A histidine on one of the target's helices sits beside an exposed strand edge, where a binder can lay down a strand of its own. The target is a DUF2283 domain-containing protein from Oscillatoriales, and our binder is a 93-residue minibinder. Every structure and every effect on binding here comes from computation, and none has been measured.

The target: MKIFIKFNSEGKIISISKLRFMPEGMEHPYGILEENEDVIEVPLTEELMQIETVELHDTYQIDIETKQLVKKT

The starting binder: MIEELPYPVKDGEFYVIRVELIGKDGERRLVKELAFKAEDISLLELFEIAIEVIEEIKKEVEKLGEELLILLTLEYYRNGEPLEIEEFTHRVN

In silico complex, binder last:
Amino acid sequence: MKIFIKFNSEGKIISISKLRFMPEGMEHPYGILEENEDVIEVPLTEELMQIETVELHDTYQIDIETKQLVKKT
Amino acid sequence: MIEELPYPVKDGEFYVIRVELIGKDGERRLVKELAFKAEDISLLELFEIAIEVIEEIKKEVEKLGEELLILLTLEYYRNGEPLEIEEFTHRVN
Repeated sequence: MKIFIKFNSEGKIISISKLRFMPEGMEHPYGILEENEDVIEVPLTEELMQIETVELHDTYQIDIETKQLVKKT
Repeated sequence: MIEELPYPVKDGEFYVIRVELIGKDGERRLVKELAFKAEDISLLELFEIAIEVIEEIKKEVEKLGEELLILLTLEYYRNGEPLEIEEFTHRVN
């Protein structure tokens, strides 16, 4: 399973995708990004497997400096 | 070719796209459901449709001014058995 996250320049999570399959040649599932948007692929961890996607949107963000998924403070 | 969802799906391979809106209170509302015979559509076409559908719903929901989460699920069925779910979410407003 692959997890993709689209986020804005402030680190706010806009989109999350949990995918077992993706078409060959597709780098991410979000089409054309806006200028203030970026995408990361997140490593699959046991913690992330247990968290519902709605909860991820509400309780997590992206650290812009490291581009890593972190809990909101 | 696009068919209305034949549920349960008994013979062959099908993909089903379902779109729900999730409000701040956690209430979920189904707003779109599409079904495709797997022989009639590629995985790339399915993902392109999923992206396009999310953009369409996003534009409609933005008019409402509410904070909503768009949840799109793509299910794969083989001989009536649901085998796999792909999940896409997009936060609006």

That histidine is the target's H57. The binder's fourth strand runs past it, pairing with the target backbone at I14, I16 and K18, while the binder's first helix rests against the target loop around M22 and P23. Each trial makes a mutation in the incumbent, the best design so far, and is compared with it.

## Trial 1: E87→H

We begin in the binder's fourth strand with E87→H. The glutamate pairs its backbone with target K18 and hydrogen-bonds to target T53. Predicted affinity decreases sharply, so we keep the starting design. Histidine preserves the backbone pairing but loses the bond to T53. It also gives up a negative charge near a target lysine, and either loss could be responsible.

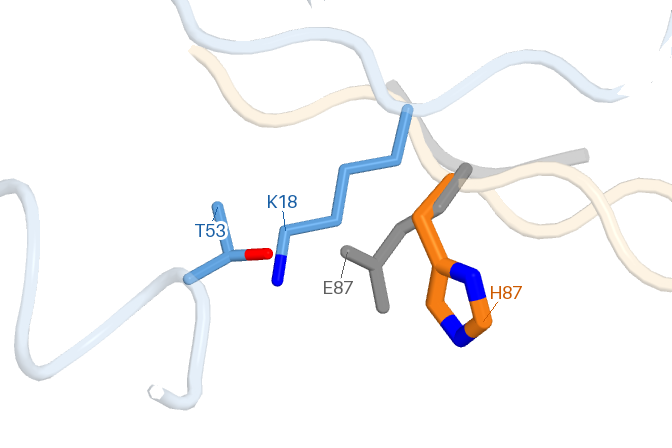
E87→H with target K18 and T53; in the close-ups, the old side chain is gray, the new one orange and the target's residues blue. In every panel, a dashed line is a polar contact in that particular model; some don't hold up in repeat predictions, and the text doesn't count them.

## Trial 2: E84→D

Earlier in the same strand, E84→D shortens a side chain that lies against target R20 and F21. The design ranks about level, and the incumbent stays. Aspartate trades that packing for a salt bridge with R20. An ion pair exposed to water often gains little, which may be why the trade comes out even.

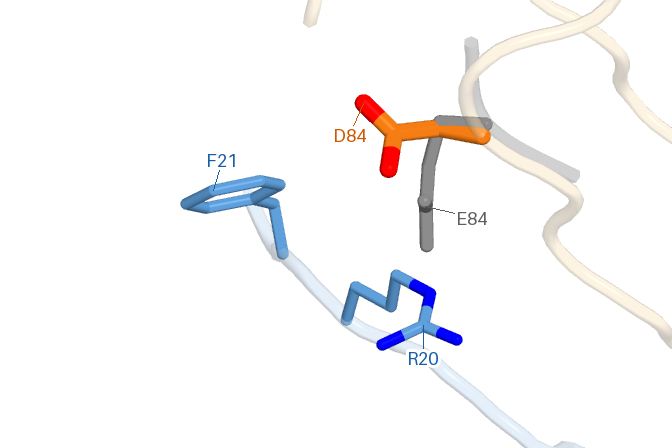
E84→D beside target R20 and F21.

## Trial 3: F47→E

Over on the binder's helix, F47→E replaces a ring nestled among target L19, M22, P23, M26 and P29. The mutation is predicted to impair binding and is dropped. Glutamate makes no lasting contact with the target, and binder L43 and I51 lose touch with target P23 and P29, respectively. A charged group is presumably a poor partner for methionines and prolines.

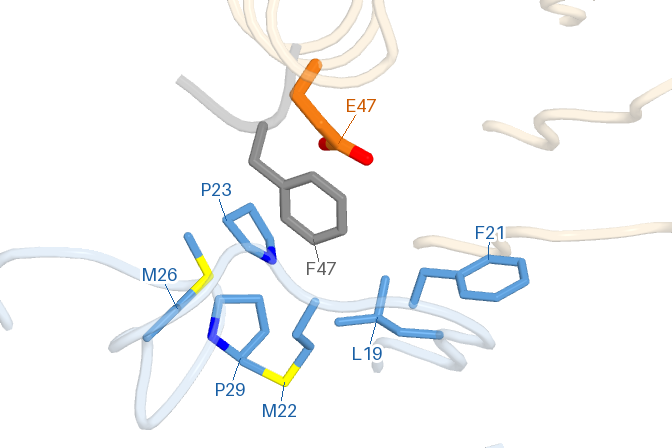
F47→E with target L19, F21, M22, P23, M26 and P29.

## Trial 4: F88→Y

F88→Y adds a hydroxyl to a ring on the pairing strand that touches target L19 and P29. Predicted affinity is essentially unchanged, so phenylalanine remains. Tyrosine leaves those partners to lie against target S15 and Y30, hydrogen-bonding to S15. The new contacts seem to compensate for the old ones and no more.

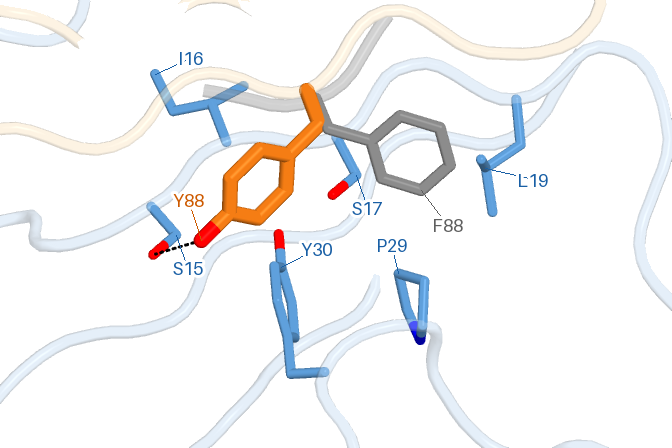
F88→Y with target S15, I16, S17, L19, P29 and Y30.

## Trial 5: E86→R

Now a charge reversal, E86→R. This binder glutamate touches target L19 and R20 and hydrogen-bonds to the backbone of R20 and F21. The mutation is predicted to destabilize the complex severely, and we discard it. Arginine still touches L19 but bonds to the backbone of target P29 instead. The likely trouble is that backbone NH groups need an acceptor, and arginine's side chain offers only donors.

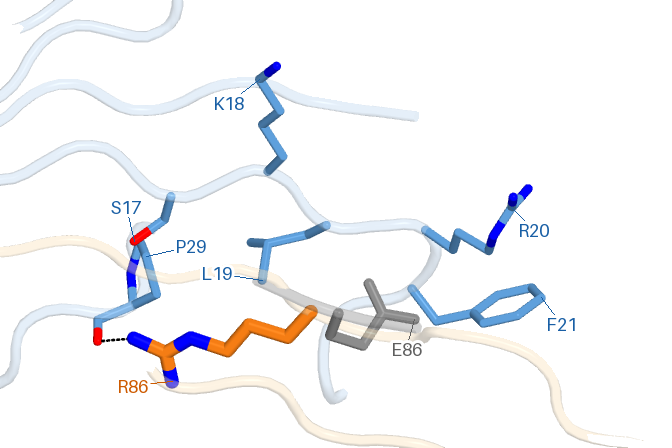
E86→R with target S17, K18, L19, R20, F21 and P29.

## Trial 6: T89→D

T89→D takes us to the middle of the pairing strand. The threonine hydrogen-bonds to target H57 and the I16 backbone, and leans on target T53. The design ranks far lower and is set aside. Aspartate keeps those contacts and adds others with target S15 and I16, though binder E87 loses its bond to T53. Perhaps a carboxylate is costly to enclose here, especially so near another acid.

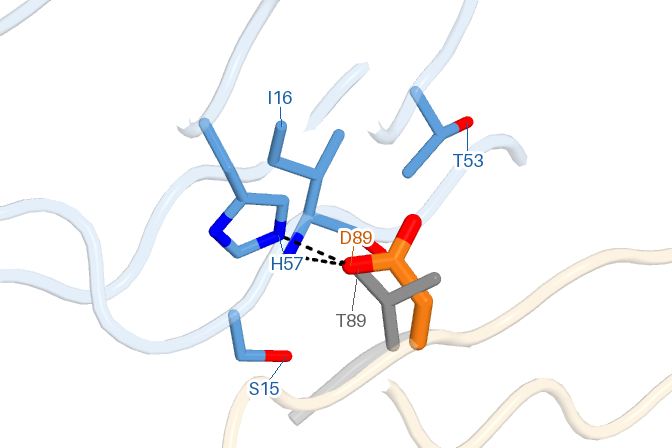
T89→D with target S15, I16, T53 and H57.

## Trial 7: E87→Q

With E87→Q we keep the shape of the residue that bonds to target K18 and T53, but remove its charge. Predicted affinity decreases steeply, and glutamate stays. Yet glutamine makes both the backbone bond to K18 and the bond to T53. Taken with the histidine result, this suggests that the negative charge itself matters, possibly through attraction to K18.

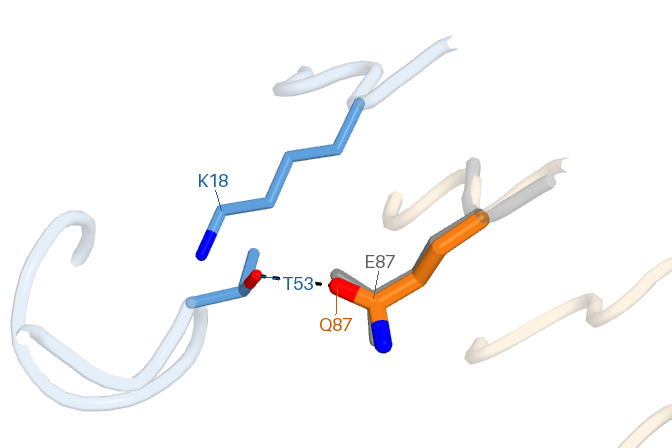
E87→Q beside target K18 and T53.

## Trial 8: T89→F

T89→F puts a large ring in place of the threonine that contacts target I16, T53 and H57. This is predicted to impair binding, so the incumbent holds. Phenylalanine reaches target T53 and V54 but cannot make the side-chain hydrogen bonds, and binder R91 loses its salt bridge to target D58. The added nonpolar contact apparently fails to repay those polar losses.

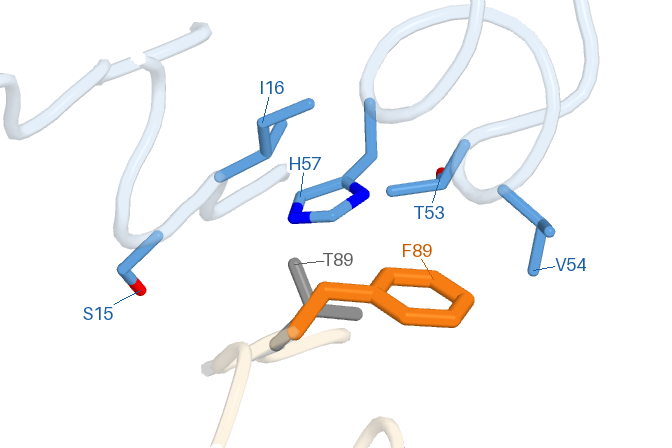
T89→F with target S15, I16, T53, V54 and H57.

## Trial 9: R91→E

At the end of the strand, we try R91→E. The arginine pairs its backbone with target I14, lies along H57 and forms that salt bridge with D58. The variant ranks far lower and goes no further. Only the backbone pairing survives. We have removed the contact with H57 and put an acid near an acid, probably turning attraction into repulsion.

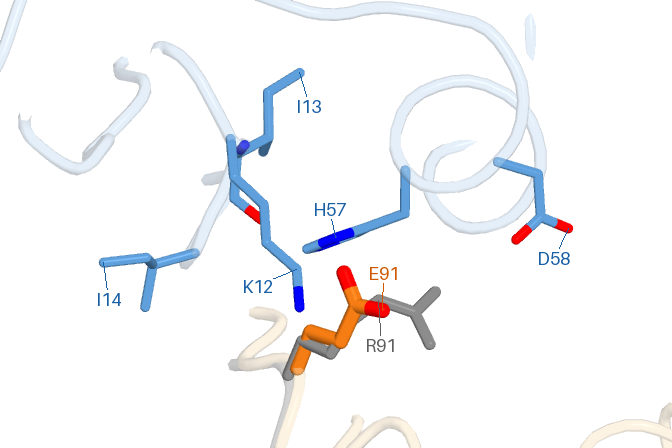
R91→E with target K12, I13, I14, H57 and D58.

## Trial 10: E84→K

E84→K returns us to the binder glutamate resting on target R20 and F21. Predicted affinity decreases, and the mutation is not kept. Lysine is left with a backbone hydrogen bond to R20, while binder E86 loses its bond to the R20 backbone. Since aspartate is tolerated here, a positive charge beside the target's arginine is a plausible cause.

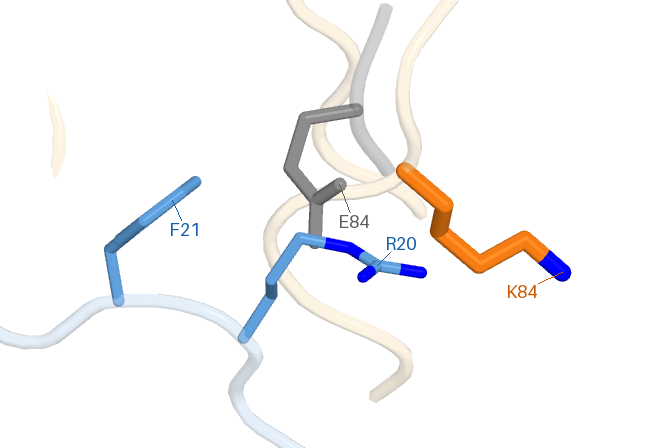
E84→K beside target R20 and F21.

## Trial 11: F47→I

F47→I asks whether a smaller hydrophobic side chain can cover target L19, M22, P23, M26 and P29. It is predicted to destabilize the complex greatly, so phenylalanine stays. Isoleucine reaches only P23. Being nonpolar is evidently not enough, and the patch seems to need the ring's breadth. The contacts do not explain why isoleucine fares even worse than glutamate.

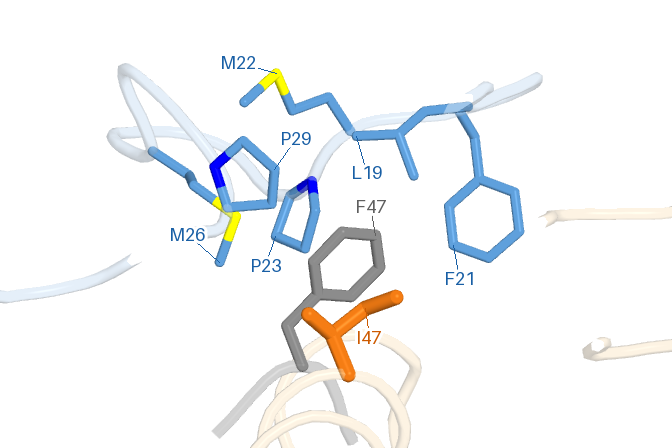
F47→I with target L19, F21, M22, P23, M26 and P29.

## Trial 12: T89→S

T89→S removes a methyl group from the binder residue that touches target T53 and bonds to I16 and H57. Predicted affinity increases, and this design becomes the incumbent. Serine keeps the hydrogen bonds without pressing on T53, and binder E87 now settles against target K18. My reading is that the hydroxyl does the useful work, while the methyl crowds the target's helix.

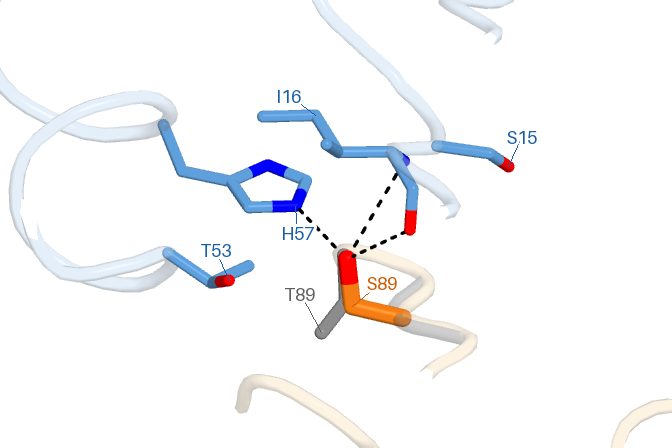
T89→S with target S15, I16, T53 and H57.

## Trial 13: S89→H

From this new incumbent, S89→H replaces the hydroxyl that bonds to target H57 and the I16 backbone. The design ranks much lower, and we keep serine. Histidine holds the strand pairing but loses the side-chain bonds. It pushes up against target T53, and binder E87 loses its own bond to that residue. Again, this looks like a space with little room to spare.

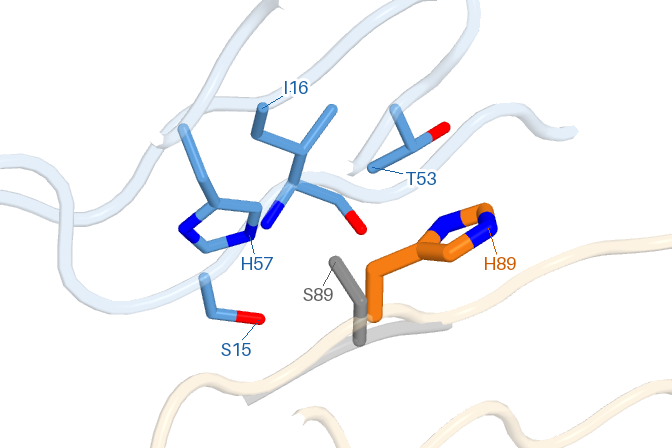
S89→H with target S15, I16, T53 and H57.

## Trial 14: E87→A

E87→A cuts back the side chain that now lies against target K18 and bonds to T53. The mutation is predicted to impair binding badly and is rejected. Alanine retains only the backbone bond to K18. Histidine, glutamine and alanine differ widely in shape, but all lack the negative charge, which strengthens the case that charge is what counts.

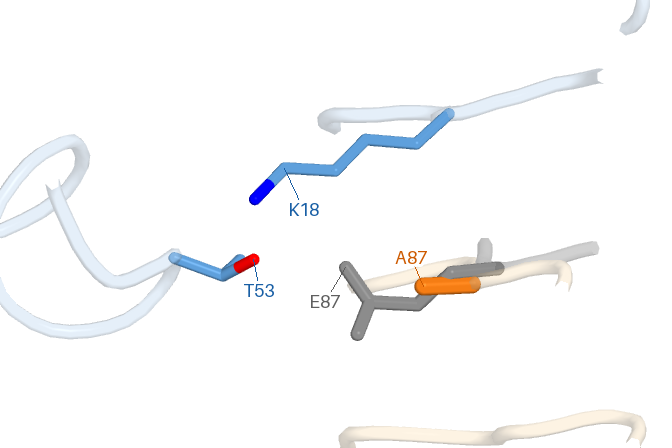
E87→A beside target K18 and T53.

## Trial 15: R78→E

R78→E reverses a charge on the binder's third strand, at a residue with no persistent target contact. The design ranks higher and takes over, carrying S89 with it. Glutamate does not engage the target either. Elsewhere, binder F47 regains target M22, while binder L43 and I51 lose their proline contacts. These shifts do not explain the gain, though a longer-range electrostatic effect is possible.

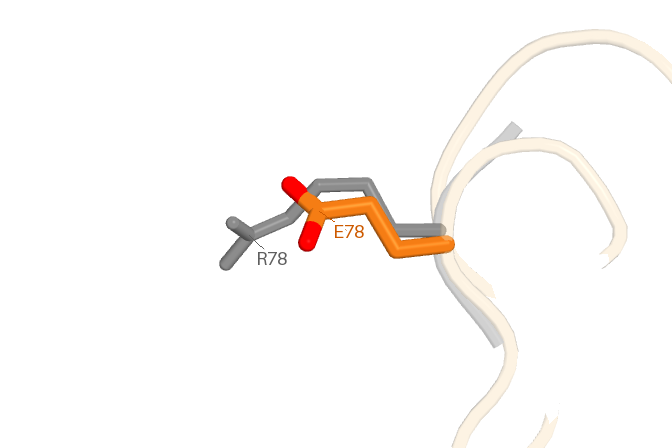
R78→E, with the old binder laid onto the new pose and no target residue close enough to be drawn.

## Trial 16: S89→T

S89→T restores the original residue, now alongside E78, in place of the serine bonded to target I16 and H57. Predicted affinity decreases markedly, so serine stays. Threonine still bonds to H57, but it presses on target T53 again and loses the side-chain bond to the I16 backbone. Binder F47 also lets go of target F21 and M22. Crowding by the methyl remains a reasonable explanation.

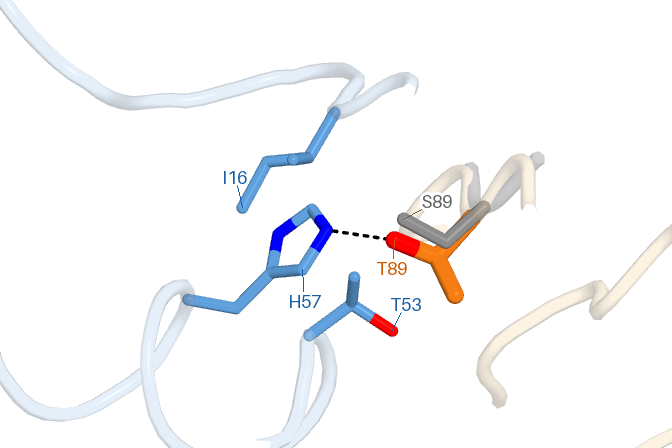
S89→T with target I16, T53 and H57.

## Trial 17: H90→Q

Next door, H90→Q changes the binder residue that hydrogen-bonds to target S15. The mutation is predicted to destabilize the complex, and histidine is retained. Glutamine keeps the bond and even adds contact with target I14, although binder E87 no longer rests against target K18. The local contacts offer no clear reason for the decline.

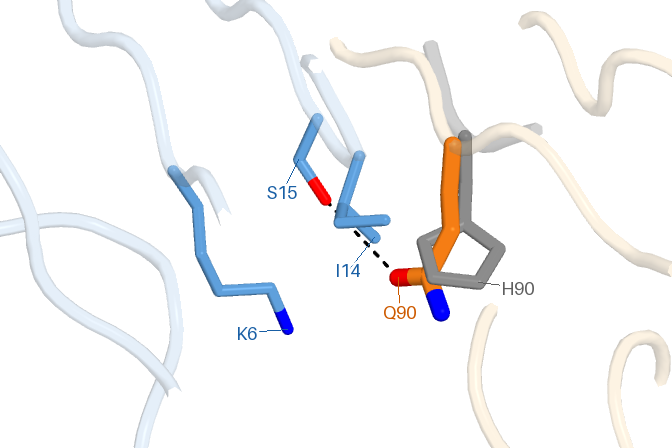
H90→Q with target K6, I14 and S15.

## Trial 18: E86→N

E86→N puts a shorter, neutral amide where glutamate touches target L19 and F21 and bonds to the backbone of R20 and F21. This is predicted to improve binding, and N86 joins E78 and S89 in the incumbent. Asparagine keeps the backbone bonds and the L19 contact. Unlike arginine, it has an acceptor oxygen, and it may be cheaper to pull out of water than glutamate.

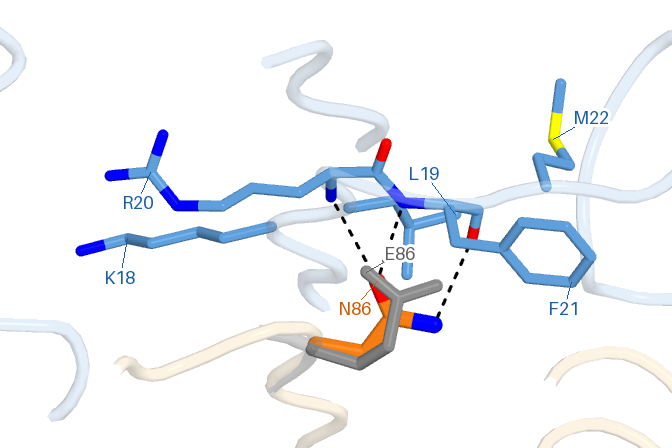
E86→N with target K18, L19, R20, F21 and M22.

## Trial 19: E84→N

E84→N makes the same substitution at a binder residue whose only contact is now a backbone hydrogen bond to target R20. The ranking hardly moves, and the incumbent stands. Asparagine makes the same bond, which needs no particular side chain. This position seems indifferent between acid and amide, with only lysine predicted to impair binding.

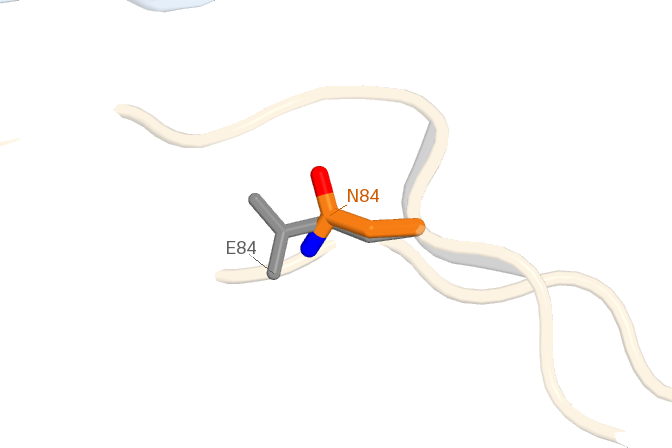
E84→N, with no target residue close enough to be drawn.

## What the target wants

The best design overall combines R78→E + E86→N + T89→S. It ranks far higher than the start, and its interface is predicted with confidence.

Its sequence: MIEELPYPVKDGEFYVIRVELIGKDGERRLVKELAFKAEDISLLELFEIAIEVIEEIKKEVEKLGEELLILLTLEYYENGEPLEINEFSHRVN

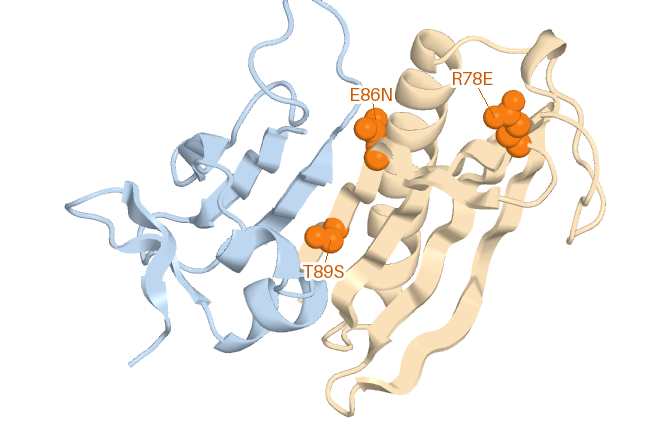
The whole final complex, with the target pale blue, the binder pale orange and the side chains that differ from the start as orange spheres.

The predictions favor a binder strand paired with the target's edge from I14 to R20, carrying quite specific side chains. Binder position 86 does best with a neutral acceptor, asparagine, facing the backbone of target R20 and F21. Position 87 wants glutamate near target K18 and T53. Position 89 prefers serine, which bonds to target I16 and H57 without crowding T53. Histidine is favored over glutamine at 90, and arginine at 91 meets target H57 and D58.

On the binder's helix, the predictions favor phenylalanine at 47, spread across target F21, M22, P23 and M26. Glutamate is preferred to arginine at binder position 78, for reasons that remain unclear. There is some freedom at 84, which accepts an acid or asparagine, and at 88, which accepts phenylalanine or tyrosine.

What the predictions tell us to avoid is a positive charge at binder positions 84 or 86, loss of the charge at 87, anything larger than serine at 89, an acid at 91, and a smaller or charged replacement for the ring at 47.